Side-chain swaps in a minibinder against a DUF86 domain-containing protein

The starting design is an 88-residue helical minibinder that lays its third and fourth helices across a mostly helical face of the target, a DUF86 domain-containing protein from Actinomycetota. Every structure and outcome here is computed rather than measured.

Target sequence: MVDAVRLARLLQRLGEQLSILLARADEDRQTLREDEARLSGTKYRFVTAIEAVLDVAHHLLASELWGPAEDSGHAVRLLGQHDVIEPALADRLARATGFRNVLVHGYADVDDEIVLDSLDDLHELQQFIDQVRRWAAAQDES

Starting design: PDVEEIGERLKEALEERDLEEAERILREARGVVGELSVEEALRLHDLVHEAIDSAIEELFEEGLDAGEVLELMSEFRERVRRYEVENA

Here is the predicted structure of the unmutated complex.
């Protein structure tokens, strides 16, 4: 059984990070490239946002007994298989878990241009929020 | 470890702008993460996140190791996620 309070908290955290990332995406890209602290903050926001996606995925897999997942990308793709989110969105976000792994475990070696380019794909995070909320609302009507 | 005490100390250090103490507290939190129950790890993660989120760029600007912060936060959440899968 899905814990609605926990799910709402996870989605709220994702939305907060997304708002910050959207503000970053509106900034001059060369200014961001040259501001090490702000770029590091951007990496933190991406990690936090993708971690929230993973937290949602694992919570739903556990609550619905759809697991186990073999890895983080598989966890996200299972949400697509069960129509929580569109399969195409699930594939794109599963690739984002690889990006998160690089940011966490290879921080010093990450290509900053990949981080900056990722600011162009933030709509995927909003789609995730919207689709999970829609799915959860449908569960409550049962 | 007393996760509520750790969280309160971090909040106080940041309110006082004692960034050296805040960094020591963050290293303490990372050092004990393996000893925490899942509930304690989730709680400590939330307390740390609430304390640092608004100041994170200031902390990085003053020289806090961003890689260590990212690893710490990820370790808390991975521990919680692993528990949920294993107990589903």
């Amino acid at each position: 059984m899905v814990d609605a309070v926990r799910l709402a908290r996870l989605l709220q955290r994702l939305g907060e990070q997304l708002s910050i990332l959207l503000a970053r995406a509106d900034e001059d890209r060369q200014t961001l490239r040259e501001d090490e602290a702000r770029l590091s903050g951007t990496k933190y926001r991406f990690v936090t946002a993708i971690e929230a996606v993973l937290d949602v995925a694992h919570h739903l897999l556990a609550s619905e007994l759809w697991g186990p997942a073999e890895d983080s990308g598989h966890a996200v793709r299972l949400l697509g298989q069960h129509d929580v989110i569109e399969p195409a969105l699930a594939d794109r976000l599963a690739r984002a878990t690889g990006f998160r792994n690089v940011l966490v475990h290879g921080y010093a070696d990450v290509d900053d241009e990949i981080v900056l380019d990722s600011l162009d794909d933030l709509h995927e995070l909003q789609q995730f929020i919207d689709q999970v909320r829609r799915w959860a609302a449908a569960q409550d009507e049962s | 470890p007393d996760v509520e005490e750790i969280g309160e100390r971090l909040k106080e250090a940041l309110e006082e702008r004692d960034l050296e103490e805040a960094e020591r507290i963050l290293r303490e939190a990372r050092g004990v993460v393996g000893e925490l129950s899942v509930e304690e790890a989730l709680r400590l993660h939330d307390l740390v996140h609430e304390a640092i989120d608004s100041a994170i760029e200031e902390l990085f600007e003053e020289g806090l190791d961003a890689g260590e912060v990212l690893e710490l936060m990820s370790e808390f959440r991975e521990r919680v996620r692993r528990y949920e899968v294993e107990n589903a």

On binder helix 3, D46, D53 and E57 form salt bridges with target arginines, while I56 and F60 rest against target Y44. On helix 4, L70 also meets target Y44, and S74, R77 and R81 face an acidic patch at target E51 and D55. Each trial alters the parent sequence, meaning the best design so far, and all swaps are in the binder.

Trial 1. D53Y replaces a helix 3 aspartate that hydrogen-bonds to target Q17 and forms a salt bridge with target R45. The variant is predicted to bind more weakly. The tyrosine lies against target E16 and I20 and keeps a backbone hydrogen bond to R45, but the polar side-chain links are gone. This polar site probably suits a smaller residue.

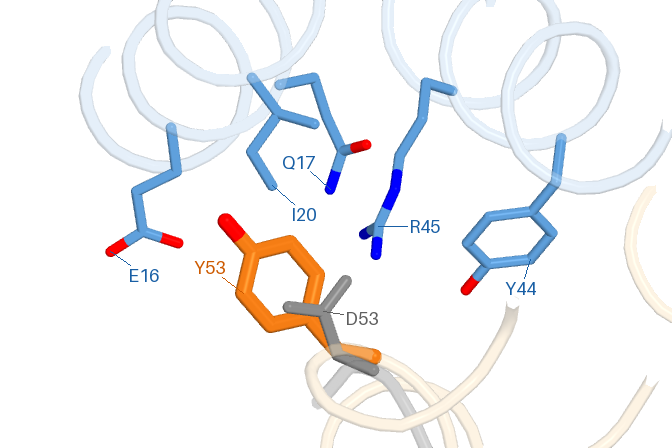
D53Y, with the old side chain in gray, the new one in orange, and target E16, Q17, I20, Y44 and R45 in blue. Throughout, dashed lines are the polar contacts of just the one model drawn; the text goes by what most predictions agree on, which may be fewer bonds.

Trial 2. I56K puts lysine where a helix 3 isoleucine rests on target Y44. The modelled interface deteriorates. The lysine finds no lasting partner, which suggests that a flexible, charged side chain is a poor substitute for hydrocarbon against the aromatic ring.

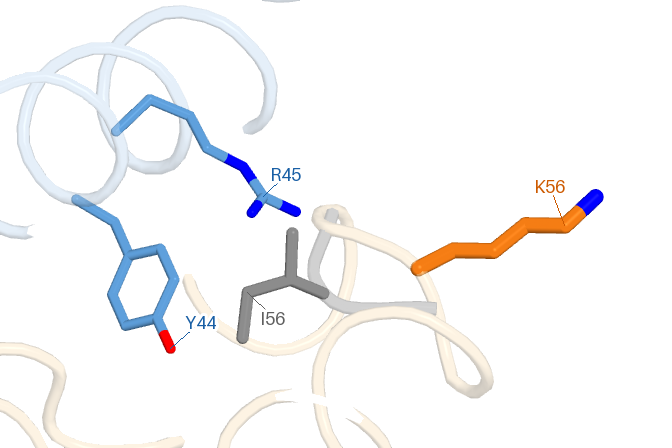
I56K beside target Y44 and R45.

Trial 3. I56D exchanges the same isoleucine on target Y44 for a short acid. This is expected to reduce affinity. The aspartate makes no persistent contact, and binder H49 loses its hydrogen bond to Y44. Since either charge fares badly, lost nonpolar packing is the likely common cause.

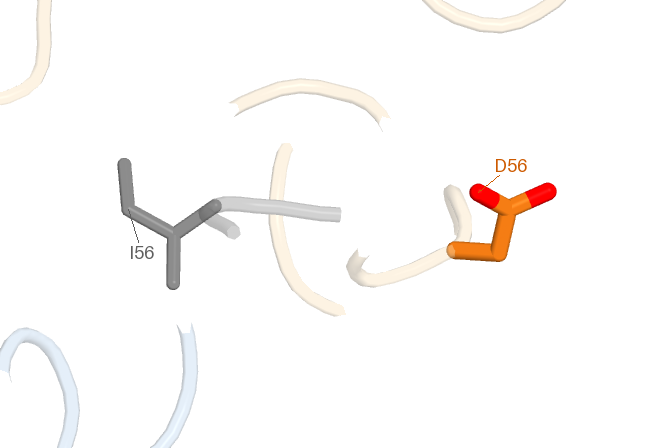
I56D, with the old binder laid onto the new pose and no target residue near enough to draw.

Trial 4. R77K changes a helix 4 arginine that pairs with target D55, touches target E51 and hydrogen-bonds to its backbone. Predicted binding is about the same. Lysine keeps the salt bridge and the packing, though not the hydrogen bond, and still sits near the like charge of target R13. Either long, positive side chain appears to serve.

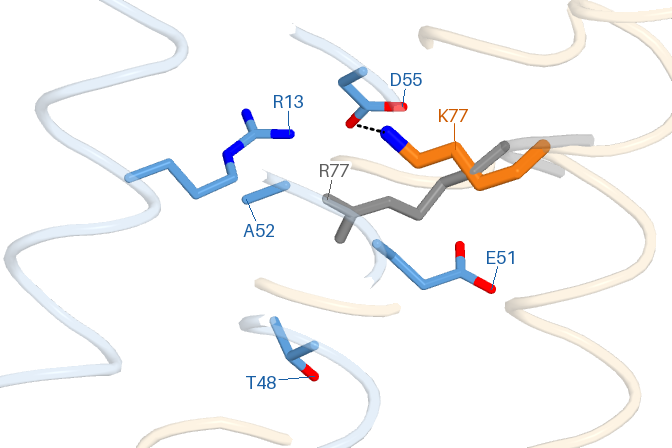
R77K among target R13, T48, E51 and D55.

Trial 5. I56L moves the branch point of the side chain lying on target Y44. The modelled interface holds level. Leucine touches both Y44 and target G41, supporting the idea that nonpolar character matters more here than exact shape.

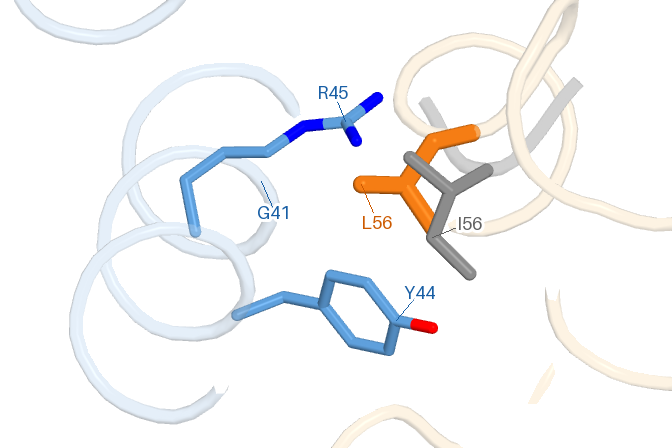
I56L next to target G41, Y44 and R45.

Trial 6. A66D replaces a loop alanine in contact with target Y107. Expected affinity hardly changes, and the starting design remains the parent sequence. The aspartate hydrogen-bonds to target S40, the binder shifts, and its L70 leaves target Y44. Gains and losses may cancel.

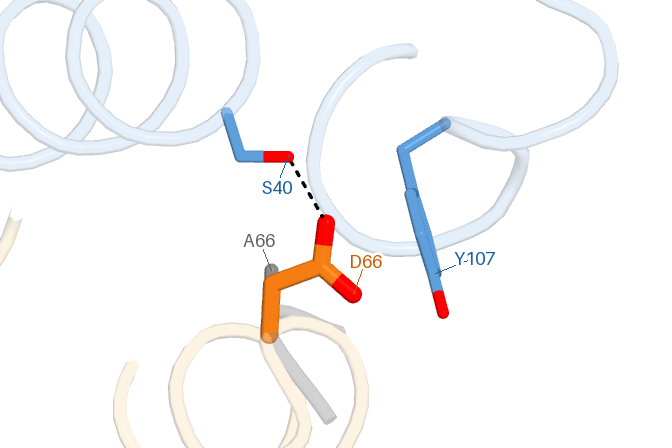
A66D with target S40 and Y107.

Trial 7. L70I/A88I changes a helix 4 leucine lying on target Y44, V47 and Y107, and the terminal alanine on target A62. The variant is predicted to bind much more tightly and becomes the parent sequence. Binder I70 keeps the leucine's partners and adds target K43 and V104, while I88 stays on A62. Binder R77 also gains a hydrogen bond to target T48. Fuller nonpolar packing at both ends of the helix is a plausible cause, but neither swap is tested alone.

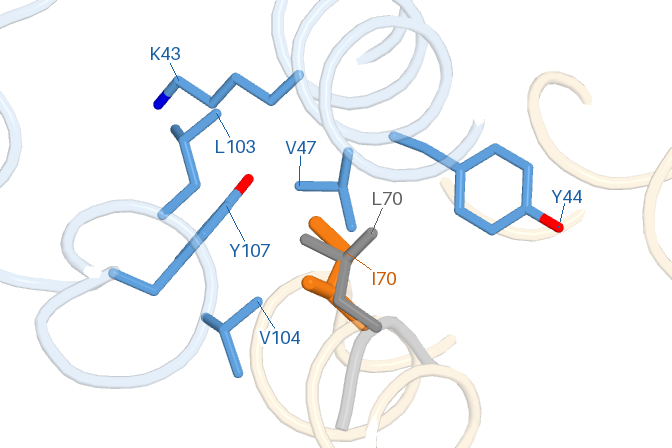
L70I among target K43, Y44, V47, V104 and Y107.

Trial 8. E71K/R77F reverses the charge of a glutamate that skims target V104 and H105, and puts a ring in place of the arginine contacting target T48 and E51. The modelled interface deteriorates sharply. The binder can no longer be placed reliably, so its new contacts are unknown. Removing a positive charge beside the acidic patch could be responsible, as could the lysine at position 71.

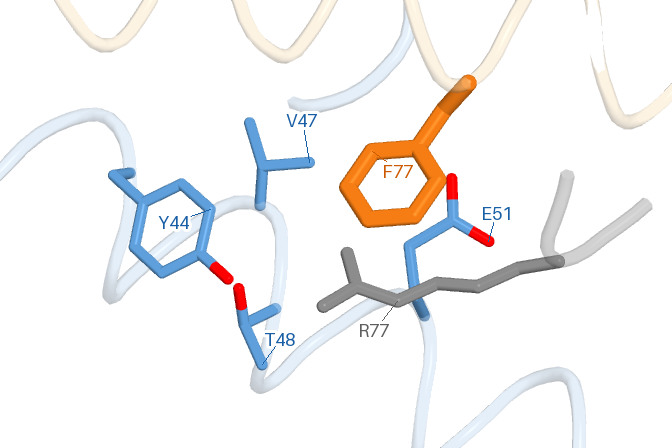
R77F laid onto the earlier design's pose, with target Y44, V47, T48 and E51.

Trial 9. G67K adds a long, charged side chain at the start of helix 4, where glycine only grazes target Y107. The swap is expected to reduce affinity greatly. No dependable binding arrangement emerges, so contacts cannot explain the result. There may be little room here, or the turn into the helix may need glycine's backbone freedom.

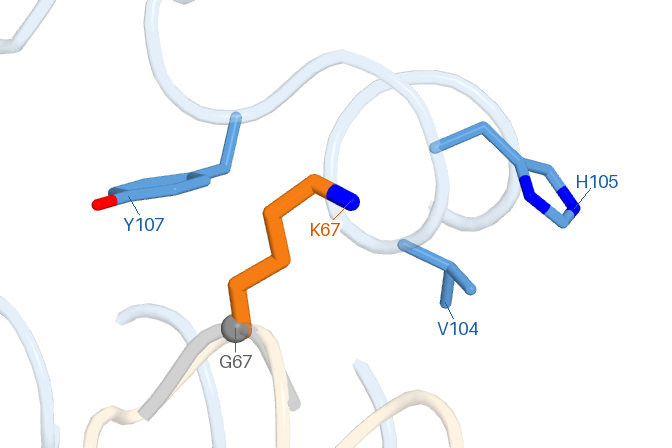
G67K near target V104, H105 and Y107.

Trial 10. D46E/D53H alters two helix 3 aspartates, the first paired with target R9 and R13, the second with target Q17 and R45. The variant is predicted to bind far more weakly. Binder E46 only brushes R13, and H53 retains just the backbone hydrogen bond to R45. Losing salt bridges at both sites probably hurts, although this trial cannot divide the cost between the swaps.

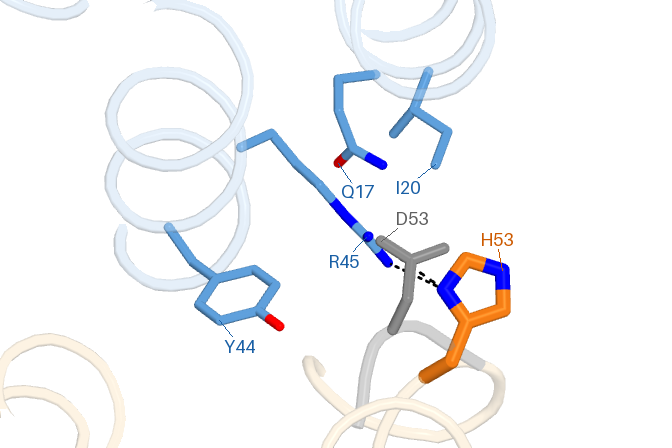
D53H with target Q17, I20, Y44 and R45.

Trial 11. E84I replaces a glutamate late in helix 4 that forms a salt bridge with target R6 and a hydrogen bond with target H59. The modelled interface improves, and the swap joins L70I/A88I in the parent sequence. The isoleucine settles against target H58, and farther away binder D53 and E71 gain hydrogen bonds to target Y44 and H105, respectively. Covering the histidine ring may be worth more than the former polar links, for which water competes.

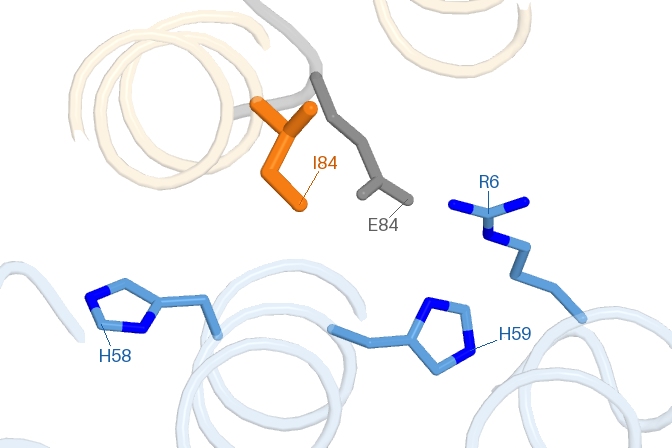
E84I beside target R6, H58 and H59.

Trial 12. E61I makes the same chemical exchange at the end of helix 3, where the glutamate scarcely reaches target A37. Predicted affinity is essentially unchanged. The isoleucine is just as marginal a neighbor of A37, so it probably buries too little surface to matter.

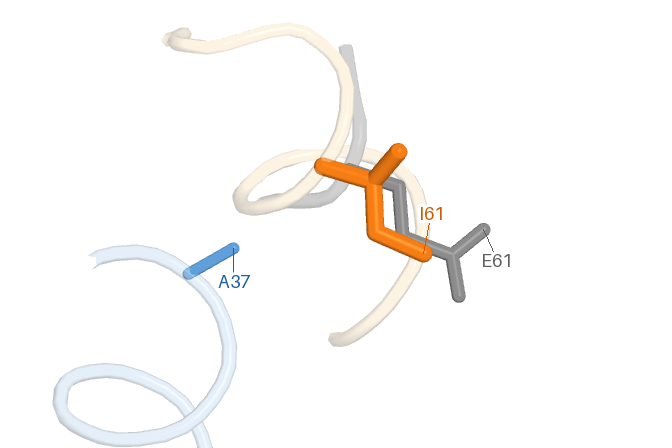
E61I near target A37.

Trial 13. S74I replaces a serine in the middle of helix 4 that hydrogen-bonds to target E51 and R100 and touches target V104. The variant is predicted to bind much more weakly. Isoleucine contacts target Y44, V47 and V104, but the binder moves, and its L42, H45 and I52 lose their contacts with target R6, D55 and Y44. A bulky group unable to hydrogen-bond seems to fit poorly beside the target's charged pair.

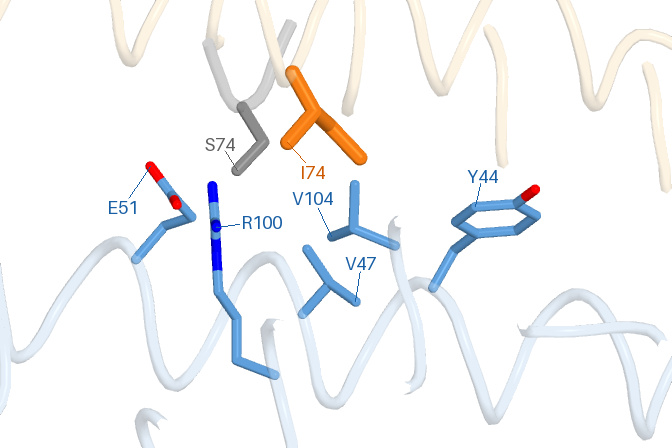
S74I among target Y44, V47, E51, R100 and V104.

Trial 14. I25V/H49Y trims a helix 2 residue with no regular target contact and enlarges a helix 3 histidine lying against target R13. The modelled interface is neither better nor worse. Binder V25 stays out of the interface, while Y49 keeps R13 and adds a hydrogen bond to target Q17. That bond may only replace one with water.

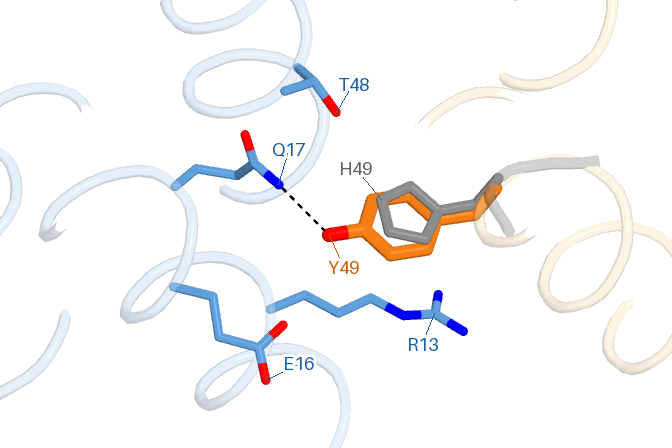
H49Y with target R13, E16, Q17 and T48.

Trial 15. H45F/D53L makes two helix 3 residues nonpolar: a histidine hydrogen-bonded to target D55, and the aspartate linked to target Q17, Y44 and R45. The pair is expected to reduce affinity substantially. Binder F45 now leans on target R13 and L53 on Y44, with the old polar links all absent. The new packing apparently cannot replace them, though the share of each swap is unknown.

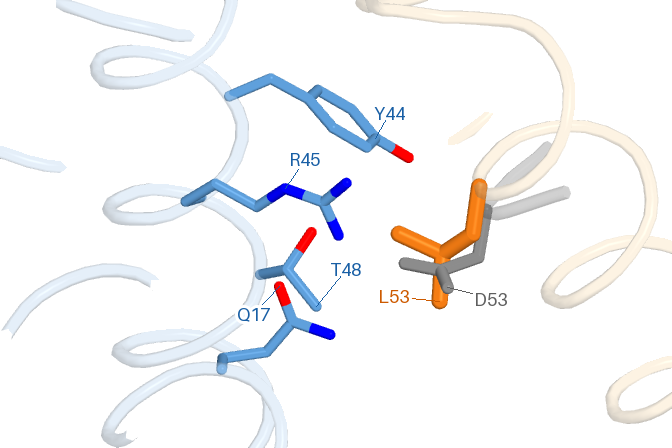
D53L beside target Q17, Y44, R45 and T48.

Trial 16. D46N/I52Y neutralizes the aspartate that now pairs with target R6, R9 and R13, and enlarges an isoleucine on target Y44. The modelled interface deteriorates severely, leaving no trustworthy placement from which to read contacts. Lost attraction to the arginine cluster and crowding at Y44 are both possible causes.

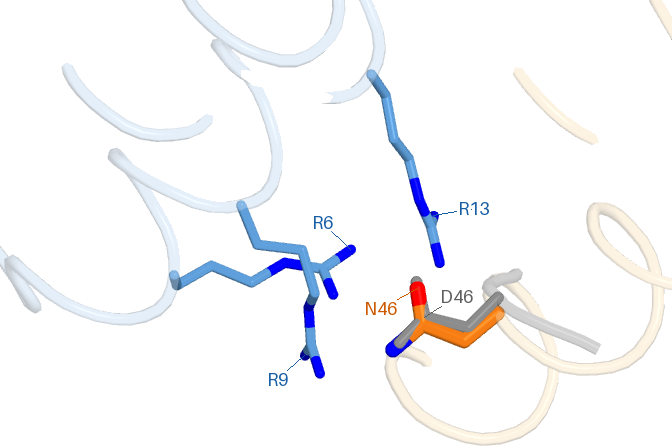
D46N laid onto the earlier design's pose, with target R6, R9 and R13.

Trial 17. H49N/F60D changes the histidine on target R13 and a phenylalanine spread over target A37, S40, G41 and Y44. The variant is predicted to bind more weakly. Binder N49 still touches R13, while D60 hydrogen-bonds to S40 and the backbone of G41 but no longer reaches Y44. Binder D46 and D53 also lose their salt bridges to target R13 and R45, respectively, though D53 picks up R13. The missing aromatic cover is a likely contributor, but it is not isolated from H49N.

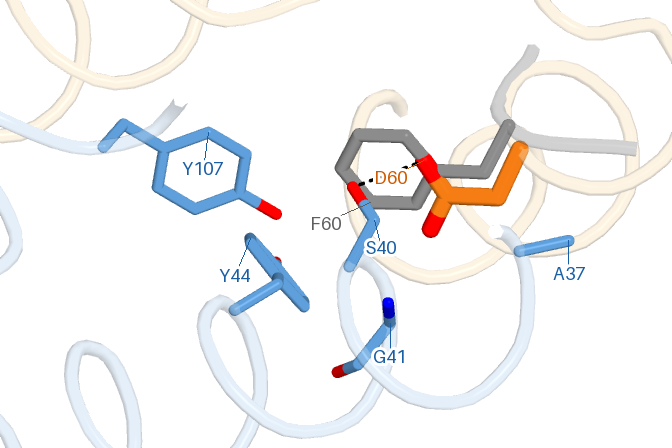
F60D with target A37, S40, G41 and Y44.

Trial 18. D46E, now alone, lengthens the acid facing target R6, R9 and R13. Expected affinity stays about level. The glutamate keeps a salt bridge only with R9, so a negative charge near the cluster may be enough. This points to D53H as the main liability in trial 10, with the caution that the parent sequence differs.

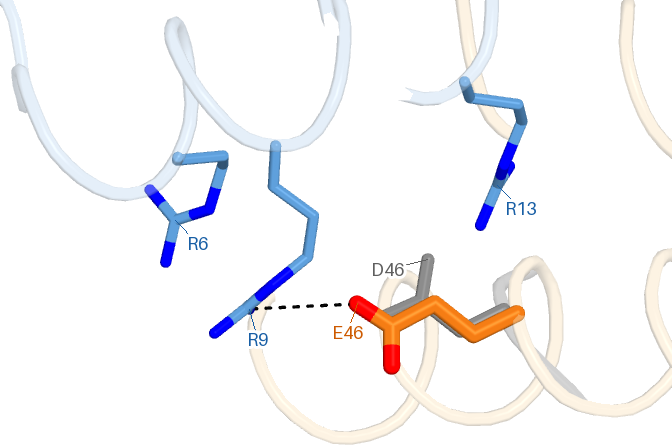
D46E facing target R6, R9 and R13.

Trial 19. L42E/D53S makes an acid of a helix 3 leucine on target R6, and shortens the aspartate linked to target Q17, Y44 and R45. Predicted binding is comparable to that of the parent sequence, which is retained. Binder E42 adds a salt bridge with R6, while S53 hydrogen-bonds to Y44 and has a backbone hydrogen bond to R45. A small polar residue may suffice at position 53, or the new salt bridge may offset the lost one.

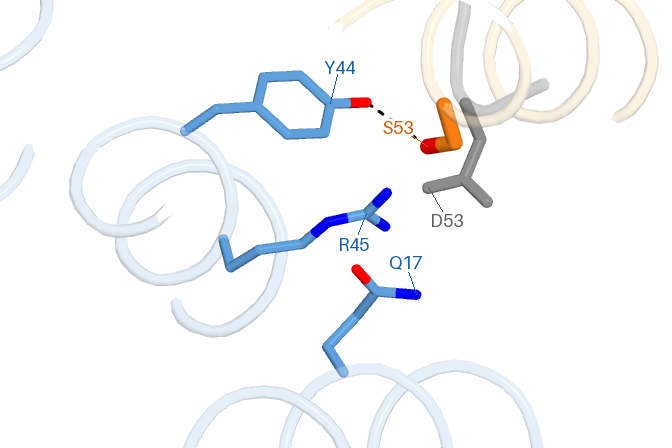
D53S next to target Q17, Y44 and R45.

The best design overall is that of trial 11, which carries L70I/E84I/A88I. Its interface is modelled with confidence, and it is predicted to bind much more tightly than the starting design.

Final design: PDVEEIGERLKEALEERDLEEAERILREARGVVGELSVEEALRLHDLVHEAIDSAIEELFEEGLDAGEVIELMSEFRERVRRYIVENI

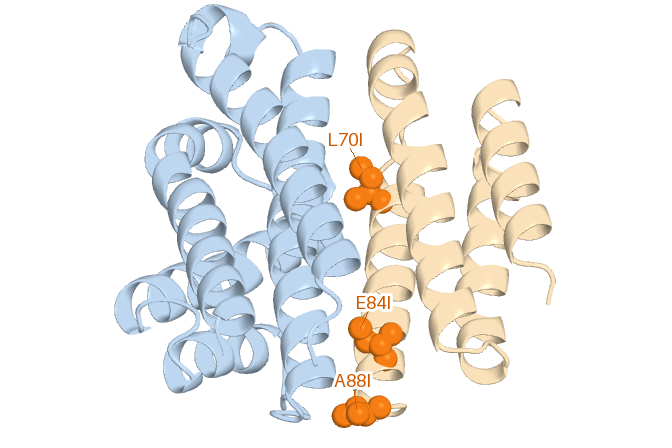
The final complex, with the target in pale blue, the binder in pale orange, and side chains that differ from the start as orange spheres.

The predictions favor a binder that surrounds target Y44 with nonpolar side chains, here I52, I56, F60, I70 and M73, with leucine an equal option at position 56. They also favor a nonpolar end to helix 4, where binder I84, V85 and I88 cover target H58, A62, L65 and P68. Of the swaps carried forward, only E84I shows its benefit alone.

Around these patches, the preferred side chains are polar and complement the target. On helix 3, that means an acid at position 46 facing target R6, R9 and R13, and a small polar residue at 53 near target Q17, Y44 and R45. On helix 4, it means serine at 74 beside target E51 and R100, and arginine or lysine at 77 facing target E51 and D55, alongside the untested binder R81.

The models disfavor charge at binder position 56, bulk at 53, isoleucine at 74 and lysine at 67. Removing the charge at 46 or 77, or the ring at 60, also looks risky, though that evidence comes only from paired swaps.